# Reading a minibinder interface on an AraC/XylS-type domain

The target is an AraC/XylS-type helix-turn-helix domain from a Solirubrobacterales protein.

Target sequence: MPAVRQATISQRTALYEDATEVVAREYASDLSLDEVARKIATSRRQLQRIYAEIGNTTFRDQLTQVRMERAAELLNQNGVTVREVANRVGYRQAAQFAKAFRVHHGMSPSEFRRR

The site is an arginine-rich face in its C-terminal half, formed by helices and their adjoining loops. The binder is a helical, 94-residue minibinder.

Starting design: SVEEEAAARLRRALEELLERFQRKAEERAAAAPSNRAKARVLQNYLFAFLVEADDLLVAAKKEVGGPNEELYRIFGEYERKMIRFVERKIAELQ

Here is the predicted structure of the unmutated complex.
């Protein structure tokens, strides 16, 4: 029993790291939890559990975090519109991006750029 | 000057955008089935306005060759106008 539990925890940690890498590479795509689970050879249910227990987060929260951090970097580039940044980080609707950005960073994308 | 012309064009474009978005926001909110849905519509129009206004600001900055305090001041003026409009309309829903 103890050896099985240790292997399971190590396996979940390795899967979490693999999931994190998929998100880091593919955050700009229409990425789903099912797609990540398939890519790292686990089930949707196990991946949700791995995010909760190992990551203390959810897939959606991690994806949003990665997108918003990358968006902040992109907003510092000359001549890039909020619309272009939204598209580059995987939002189909720029208004939804602007809303999420304000929730995450506490200010609008345009205000953030002027800082 | 180039700067004065760009600022004048930006102000005119933002005024037209503001009027159009306020009118559309009211129309769509009136058609929404609940106060919660009306508030969501109004907030969505605020964010959509800011995205469109940013397109205009970036274009104006290209005309003057870069960052410009007057263009930023004009943008901020219209940003505040749309925010106040949306806040007022949501407050009317109680």
């Amino acid at each position: 029993m103890p050896a099985v539990r240790q292997a399971t925890i190590s396996q979940r940690t390795a899967l979490y790291e693999d999931a994190t890498e998929v998100v880091a590479r593919e955050y700009a795509s229409d990425l789903s939890l099912d797609e990540v689970a398939r890519k790292i050879a686990t089930s949707r249910r196990q991946l949700q559990r791995i995010y909760a227990e190992i990551g203390n987060t959810t897939f959606r929260d991690q994806l949003t975090q990665v997108r918003m951090e990358r968006a902040a970097e992109l907003l510092n580039q000359n001549g890039v519109t909020v619309r272009e940044v939204a598209n580059r980080v995987g939002y189909r609707q720029a208004a939804q991006f602007a809303k999420a950005f304000r929730v995450h960073h506490g200010m609008s994308p345009s205000e953030f750029r002027r800082r | 000057s180039v700067e004065e012309e760009a600022a004048a064009r930006l102000r005119r474009a933002l005024e037209e955008l503001l009027e159009r978005f306020q009118r559309k926001a009211e129309e769509r909110a009136a058609a929404a089935p609940s106060n919660r849905a009306k508030a969501r519509v109004l907030q969505n129009y605020l964010f959509a306005f800011l995205v469109e206004a940013d397109d205009l600001l970036v274009a104006a900055k290209k005309e003057v060759g870069g960052p410009n305090e007057e263009l930023y001041r004009i943008f901020g003026e219209y940003e505040r106008k749309m925010i106040r409009f949306v806040e007022r309309k949501i407050a009317e829903l109680q």

Its second and third helices face a surface running from target Gly79 to Arg114. Every structure and change in binding described here is a prediction; none was measured. Each step mutates the baseline, the best design so far, and is compared with it.

## Phe47→Asn

Binder Phe47, on helix 2, lies against target Ala95, Ala98, Lys99 and Arg102. Computed binding goes down sharply. Asparagine reaches only Ala98 and Lys99, and a small amide probably covers this patch of methyl groups and aliphatic stems poorly.

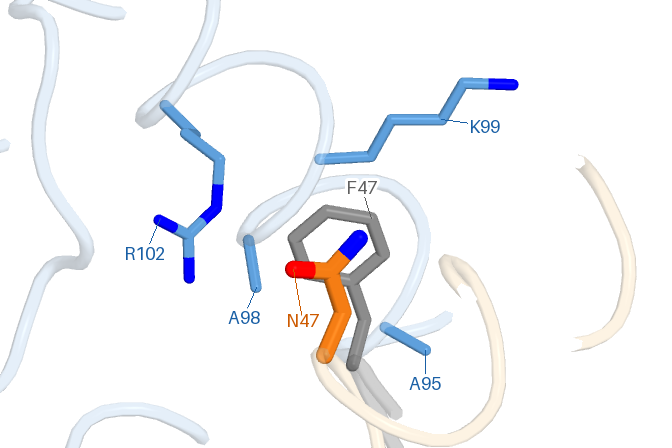
Phe47→Asn beside target Ala95, Ala98, Lys99 and Arg102, with the old side chain gray, the new one orange and target residues blue. The close-ups each come from a single predicted structure, whose polar contacts are dashed; only those that persist from model to model count as bonds in the text.

## Asp54→Glu

Binder Asp54, on helix 2, rests against target Val82, hydrogen-bonds to its backbone and to Ser110, and forms a salt bridge with Arg113. The mutant underperforms badly in silico and cannot be placed reliably. The charge is unchanged, so the extra methylene likely pushes the carboxylate out of register.

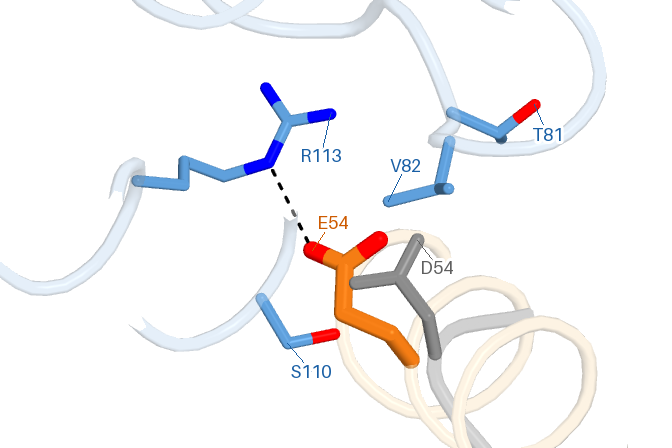
Asp54→Glu with target Thr81, Val82, Ser110 and Arg113.

## Glu52→Lys

Binder Glu52, also on helix 2, forms a salt bridge with target Arg83. Computed binding goes down. Lysine puts a positive charge beside that arginine, presumably exchanging attraction for repulsion.

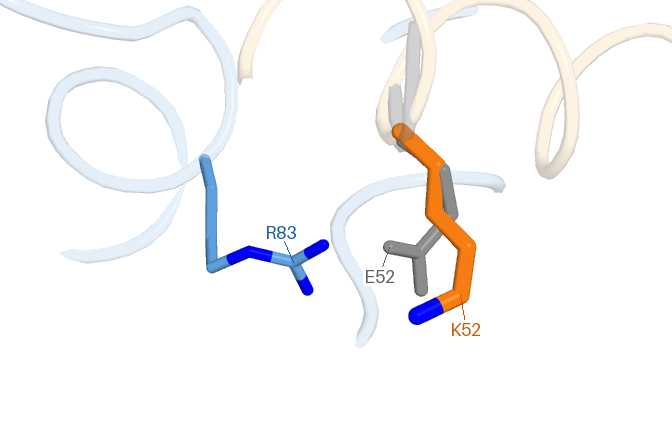
Glu52→Lys beside target Arg83.

## Gln43→Tyr, Phe47→Gln and Val51→Tyr

Along binder helix 2, Gln43 grazes target Lys99, Phe47 covers the Ala95 patch, and Val51 sits against Arg83 and Ala94. The combination heavily underperforms in silico, with no dependable binding mode. Losing the ring at 47 or crowding at 51 could contribute, but the effects cannot be separated.

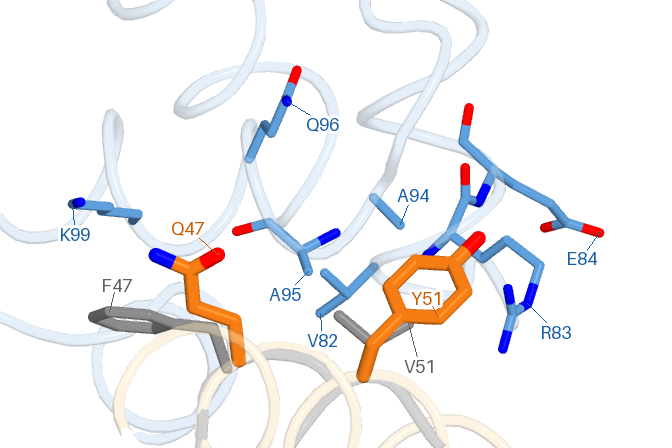
Val51→Tyr and Phe47→Gln laid onto the baseline pose, near target Arg83, Ala94, Ala95 and Lys99.

## Glu79→Arg

Binder Glu79, on helix 3, pairs with target Arg114 but also lies near the like-charged Glu111. With arginine here, computed binding goes down. It packs against Glu111 and forms a salt bridge, but the Arg114 pairing is gone, and added positive charge may suit this basic face poorly.

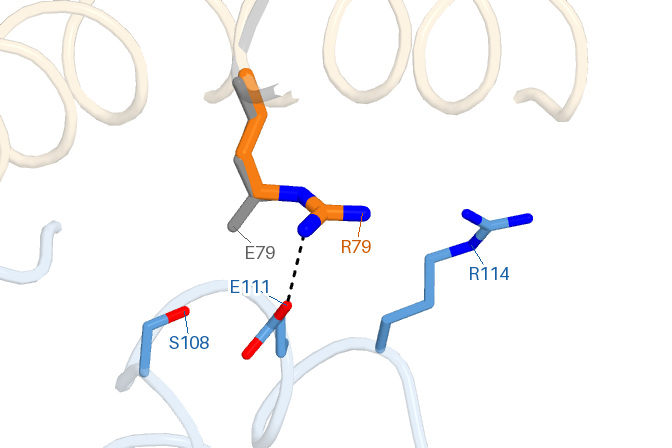
Glu79→Arg with target Ser108, Glu111 and Arg114.

## Asp54→Gln

This step replaces the binder aspartate that links target Val82, Ser110 and Arg113. Computed binding drops steeply, and the binder's placement becomes uncertain. Glutamine is as long as glutamate and lacks the charge, which again suggests a need for a short carboxylate.

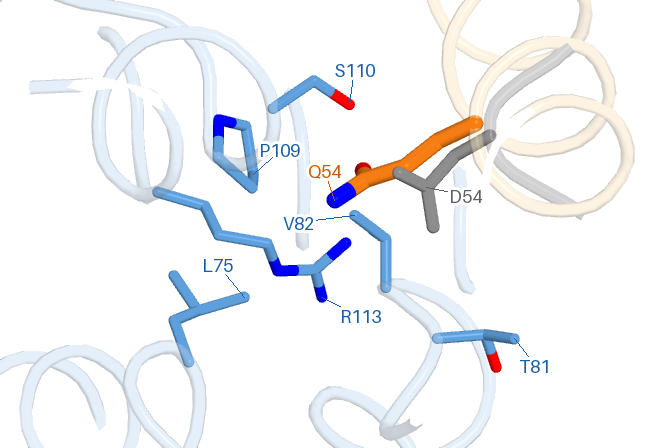
Asp54→Gln laid onto the baseline pose, near target Val82, Ser110 and Arg113.

## Pro67→Gln

Binder Pro67, in the loop between helices 2 and 3, has no persistent target contact. The mutant outperforms the baseline in silico and replaces it. Gln67 makes no lasting contact either, while binder Glu79 trades its salt bridge with target Arg114 for packing against Glu111. The contacts do not explain the gain; a more flexible loop is one possibility.

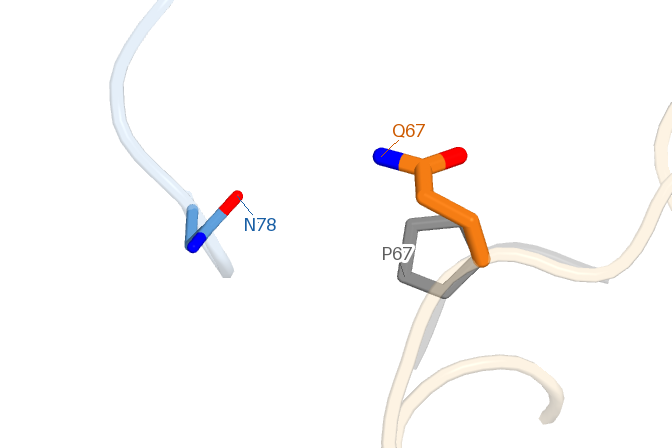
Pro67→Gln near target Asn78.

## Phe47→Leu, Asp54→Glu and Tyr72→Lys

Binder Phe47 covers the target's Ala95 patch, Asp54 links Val82, Ser110 and Arg113, and Tyr72, on helix 3, leans on Arg114. Computed binding goes down a long way, and no reliable pose emerges. Asp54→Glu did as much alone, so we learn little about the other mutations.

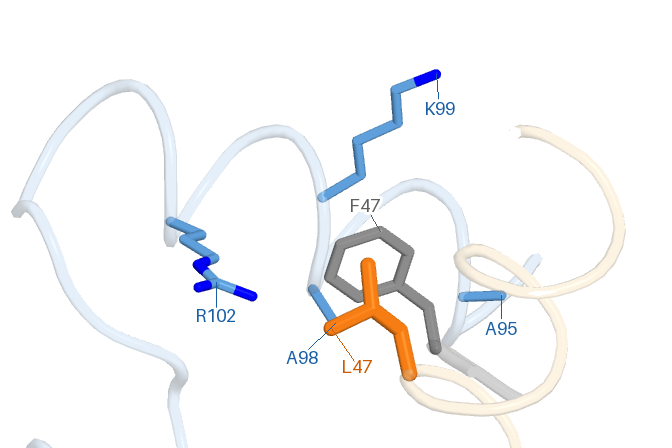
Phe47→Leu beside target Ala95, Ala98, Lys99 and Arg102.

## Gln43→Asn, Phe47→Ile and Val58→Ile

On binder helix 2, Gln43 brushes target Lys99, Phe47 spans Ala95 to Arg102, and Val58 rests on Gly79 and Thr81. This variant underperforms by a wide margin in silico. Asn43 loses touch, Ile47 reaches only Ala95 and Lys99, and Ile58 keeps valine's partners.

Elsewhere, binder Val51 leaves target Arg83, while binder Asn44 gains a hydrogen bond to target Lys99 and helix 3 gains contacts with Arg114. Thinner coverage at 47 is a plausible cause, though not isolated.

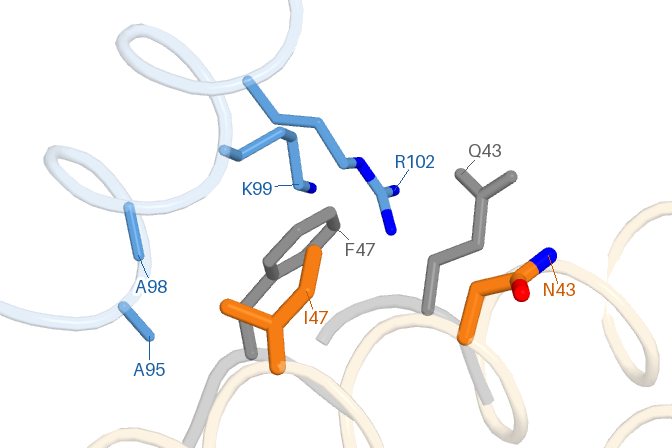
Phe47→Ile and Gln43→Asn with target Ala95, Ala98, Lys99 and Arg102.

## Ala59→Lys

Binder Ala59, on helix 2, makes no sustained target contact. Computed binding goes down. Lys59 makes none either, but binder Asp54 loses its hydrogen bond to target Ser110, and binder Lys61 no longer sits near target Arg113. The effect seems indirect, perhaps a shift of the helix.

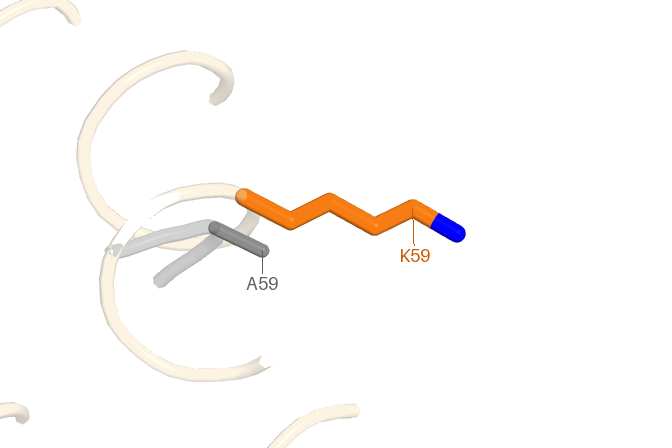
Ala59→Lys, with no target residue close enough to draw.

## Glu79→Ser

In the current baseline, binder Glu79 hydrogen-bonds to target Ser108 and packs against Glu111 despite their like charges. Serine markedly underperforms in silico. It holds no contact, suggesting that glutamate's reach and negative charge are worth more than relief from that repulsion.

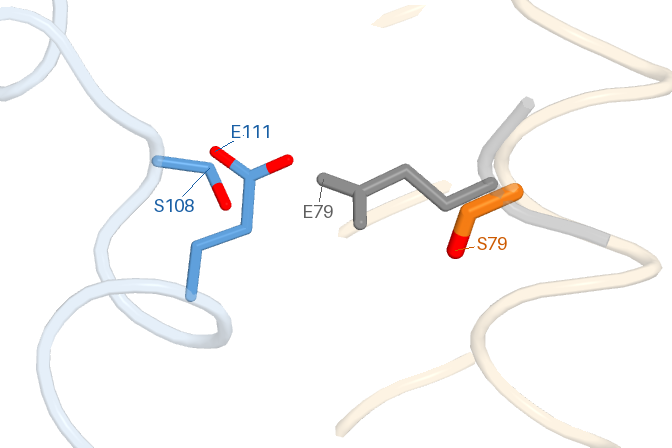
Glu79→Ser beside target Ser108 and Glu111.

## Arg9→Lys, Phe47→Tyr and Lys61→Glu

Binder Arg9, on helix 1, has no regular target contact. Phe47 covers the target's Ala95 patch, and Lys61, on helix 2, sits near the like-charged target Arg113. Computed binding goes up, and all three mutations enter the baseline.

Lys9 remains off the interface, and Tyr47 keeps target Ala95, Ala98 and Lys99 but not Arg102. Glu61 forms a salt bridge with target Arg114, while binder Glu79 moves off target Glu111. Turning repulsion into attraction at 61 is an appealing explanation, but no mutation here is tested alone.

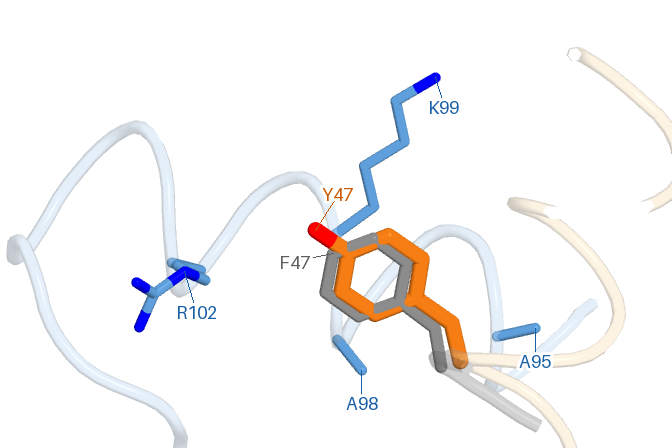
Phe47→Tyr with target Ala95, Ala98, Lys99 and Arg102.

## Glu52→Tyr, Asp54→Tyr and Glu61→Tyr

These binder acids pair with target Arg83, Arg113 and Arg114, respectively. Computed binding falls drastically, leaving no trustworthy pose. Bulky neutral rings cannot make those salt bridges, and the change at 54 might be enough by itself.

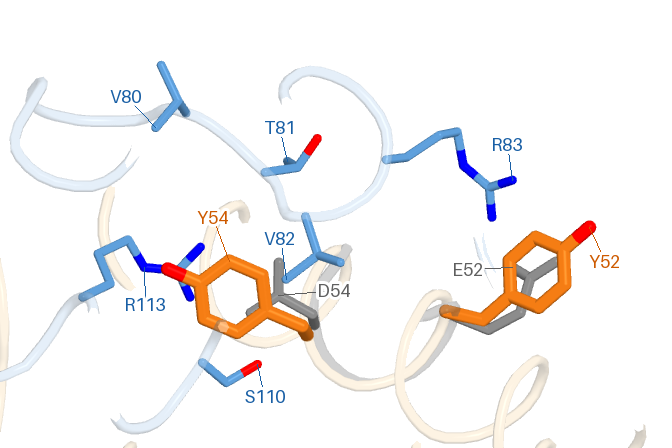
Asp54→Tyr and Glu52→Tyr laid onto the baseline pose, near target Val82, Arg83, Ser110 and Arg113.

## Ala48→Trp, Val51→Asp and Lys62→Tyr

On binder helix 2, Ala48 just reaches target Ala95, Val51 lies against Arg83 and Ala94, and Lys62 touches Gly79. In silico the trio underperforms severely and finds no convincing position. Tryptophan may crowd the interface, or aspartate may be poorly solvated against Ala94; neither is established.

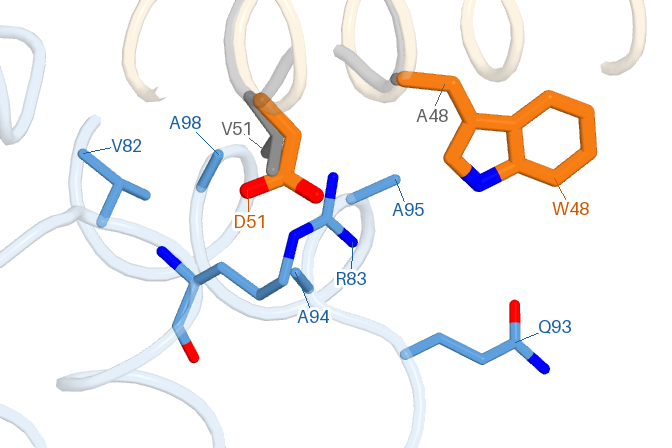
Val51→Asp and Ala48→Trp laid onto the baseline pose, near target Arg83, Ala94 and Ala95.

## Val58→Gly

Binder Val58 sits against Gly79 and Thr81 in a target loop. Computed binding goes down substantially. Glycine loses both contacts, and binder Glu79 is again near target Glu111. Removing the side chain probably leaves a gap and may also loosen helix 2.

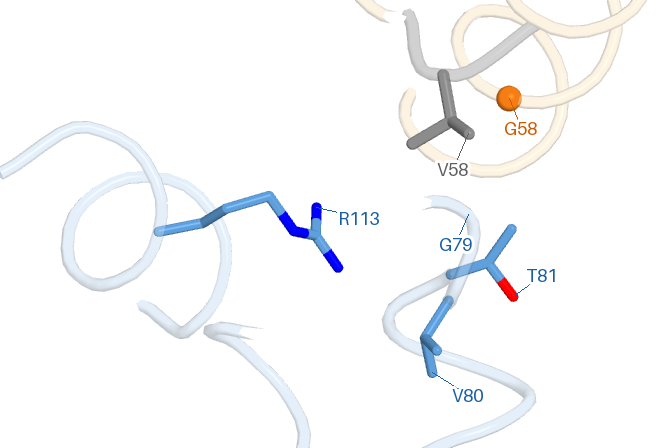
Val58→Gly with target Gly79, Val80, Thr81 and Arg113.

## Gln67→Pro

In this baseline, the binder's loop residue Gln67 hydrogen-bonds to the backbone of target Arg113. Restoring proline lowers computed binding. Pro67 rests on target Asn78 instead, while binder Glu79 regains its bond to target Ser108 and approaches Glu111. Both comparisons favor glutamine, here perhaps because it can donate a hydrogen bond.

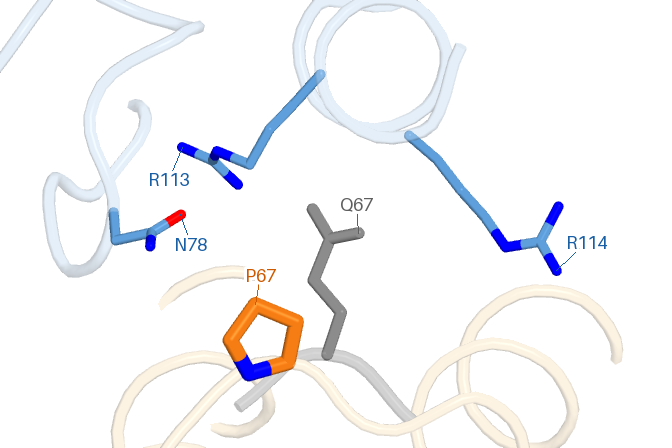
Gln67→Pro with target Asn78, Arg113 and Arg114.

## Phe75→Pro

Binder Phe75, on helix 3, lies against target Ser110. The mutant greatly underperforms in silico. Proline only skims target Arg114, and it likely distorts the helix as well as removing the ring. New polar contacts, from binder Tyr47, Gln67 and Glu79 to target Arg102, Asn78 and Arg114 respectively, do not compensate.

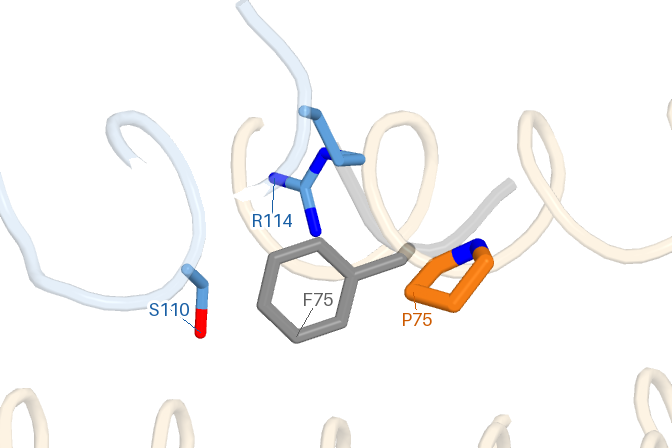
Phe75→Pro beside target Ser110 and Arg114.

## Val51→Arg, Tyr72→His and Phe75→Asn

Binder Val51 contacts target Arg83 and Ala94, while binder Tyr72 and Phe75 lie on target Arg114 and Ser110. Computed binding goes far down, and the pose is unresolved. A long cation beside Arg83 and reduced packing from helix 3 are both possible causes.

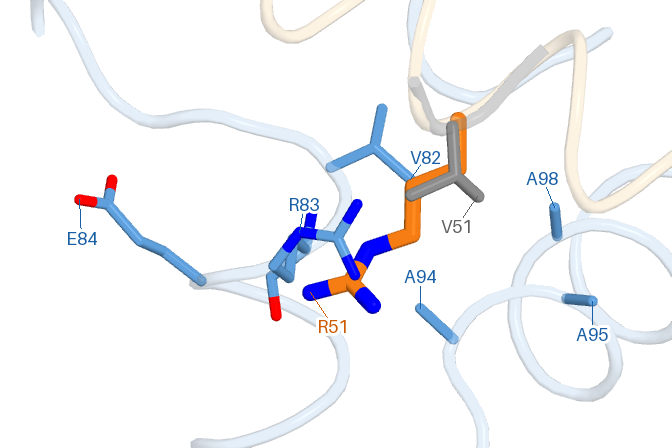
Val51→Arg laid onto the baseline pose, near target Arg83, Ala94 and Ala95.

## Tyr47→Met

Binder Tyr47 covers target Ala95, Ala98 and Lys99. Methionine underperforms it in silico. The same target residues are touched, so the contacts alone do not explain the loss, though a flat, rigid ring may cover them better than a flexible chain.

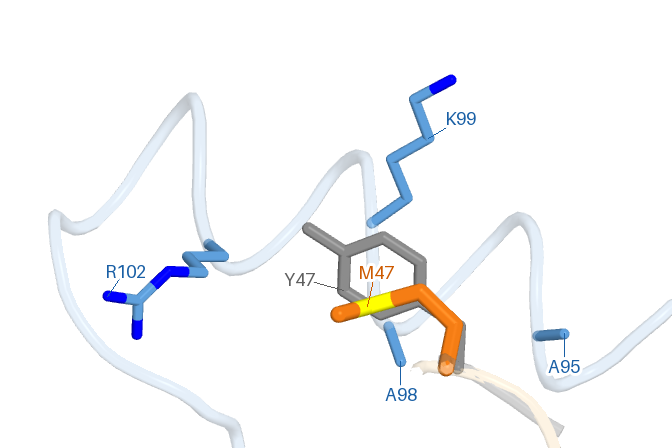
Tyr47→Met with target Ala95, Ala98, Lys99 and Arg102.

## The best design

The best design carries Pro67→Gln, Arg9→Lys, Phe47→Tyr and Lys61→Glu. It far outperforms the start in silico, and its interface is predicted with confidence.

Final sequence: SVEEEAAAKLRRALEELLERFQRKAEERAAAAPSNRAKARVLQNYLYAFLVEADDLLVAAEKEVGGQNEELYRIFGEYERKMIRFVERKIAELQ

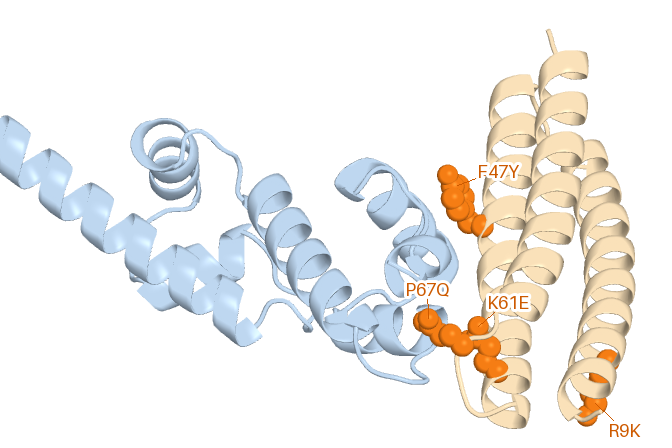
The final complex, with the target pale blue, the binder pale orange and side chains that differ from the start as orange spheres.

## What this target wants

The predictions favor acids facing the target's arginines. Binder Asp54 looks especially exacting: it links target Val82, Ser110 and Arg113, and neither glutamate nor glutamine substitutes. Binder Glu52 and Asp55 pair with target Arg83, and binder Glu61 and Glu69 with target Arg114, although only 52 among these is tested alone. Glutamate also beats arginine and serine at binder position 79, despite its shifting contacts.

For packing, the models favor an aromatic ring at binder position 47, over target Ala95, Ala98 and Lys99. They retain compact valines at 51, against target Arg83 and Ala94, and at 58, against target Gly79 and Thr81. On helix 3, Tyr72 and Phe75 cover target Arg114 and Ser110, though the evidence for 51 and 72 comes only from combined mutations. Glutamine is preferred to proline in the binder loop at 67.

The predictions argue against lengthening Asp54, adding positive charge at binder positions 52, 59 or 79, giving up the ring at 47, and putting glycine at 58 or proline at 75.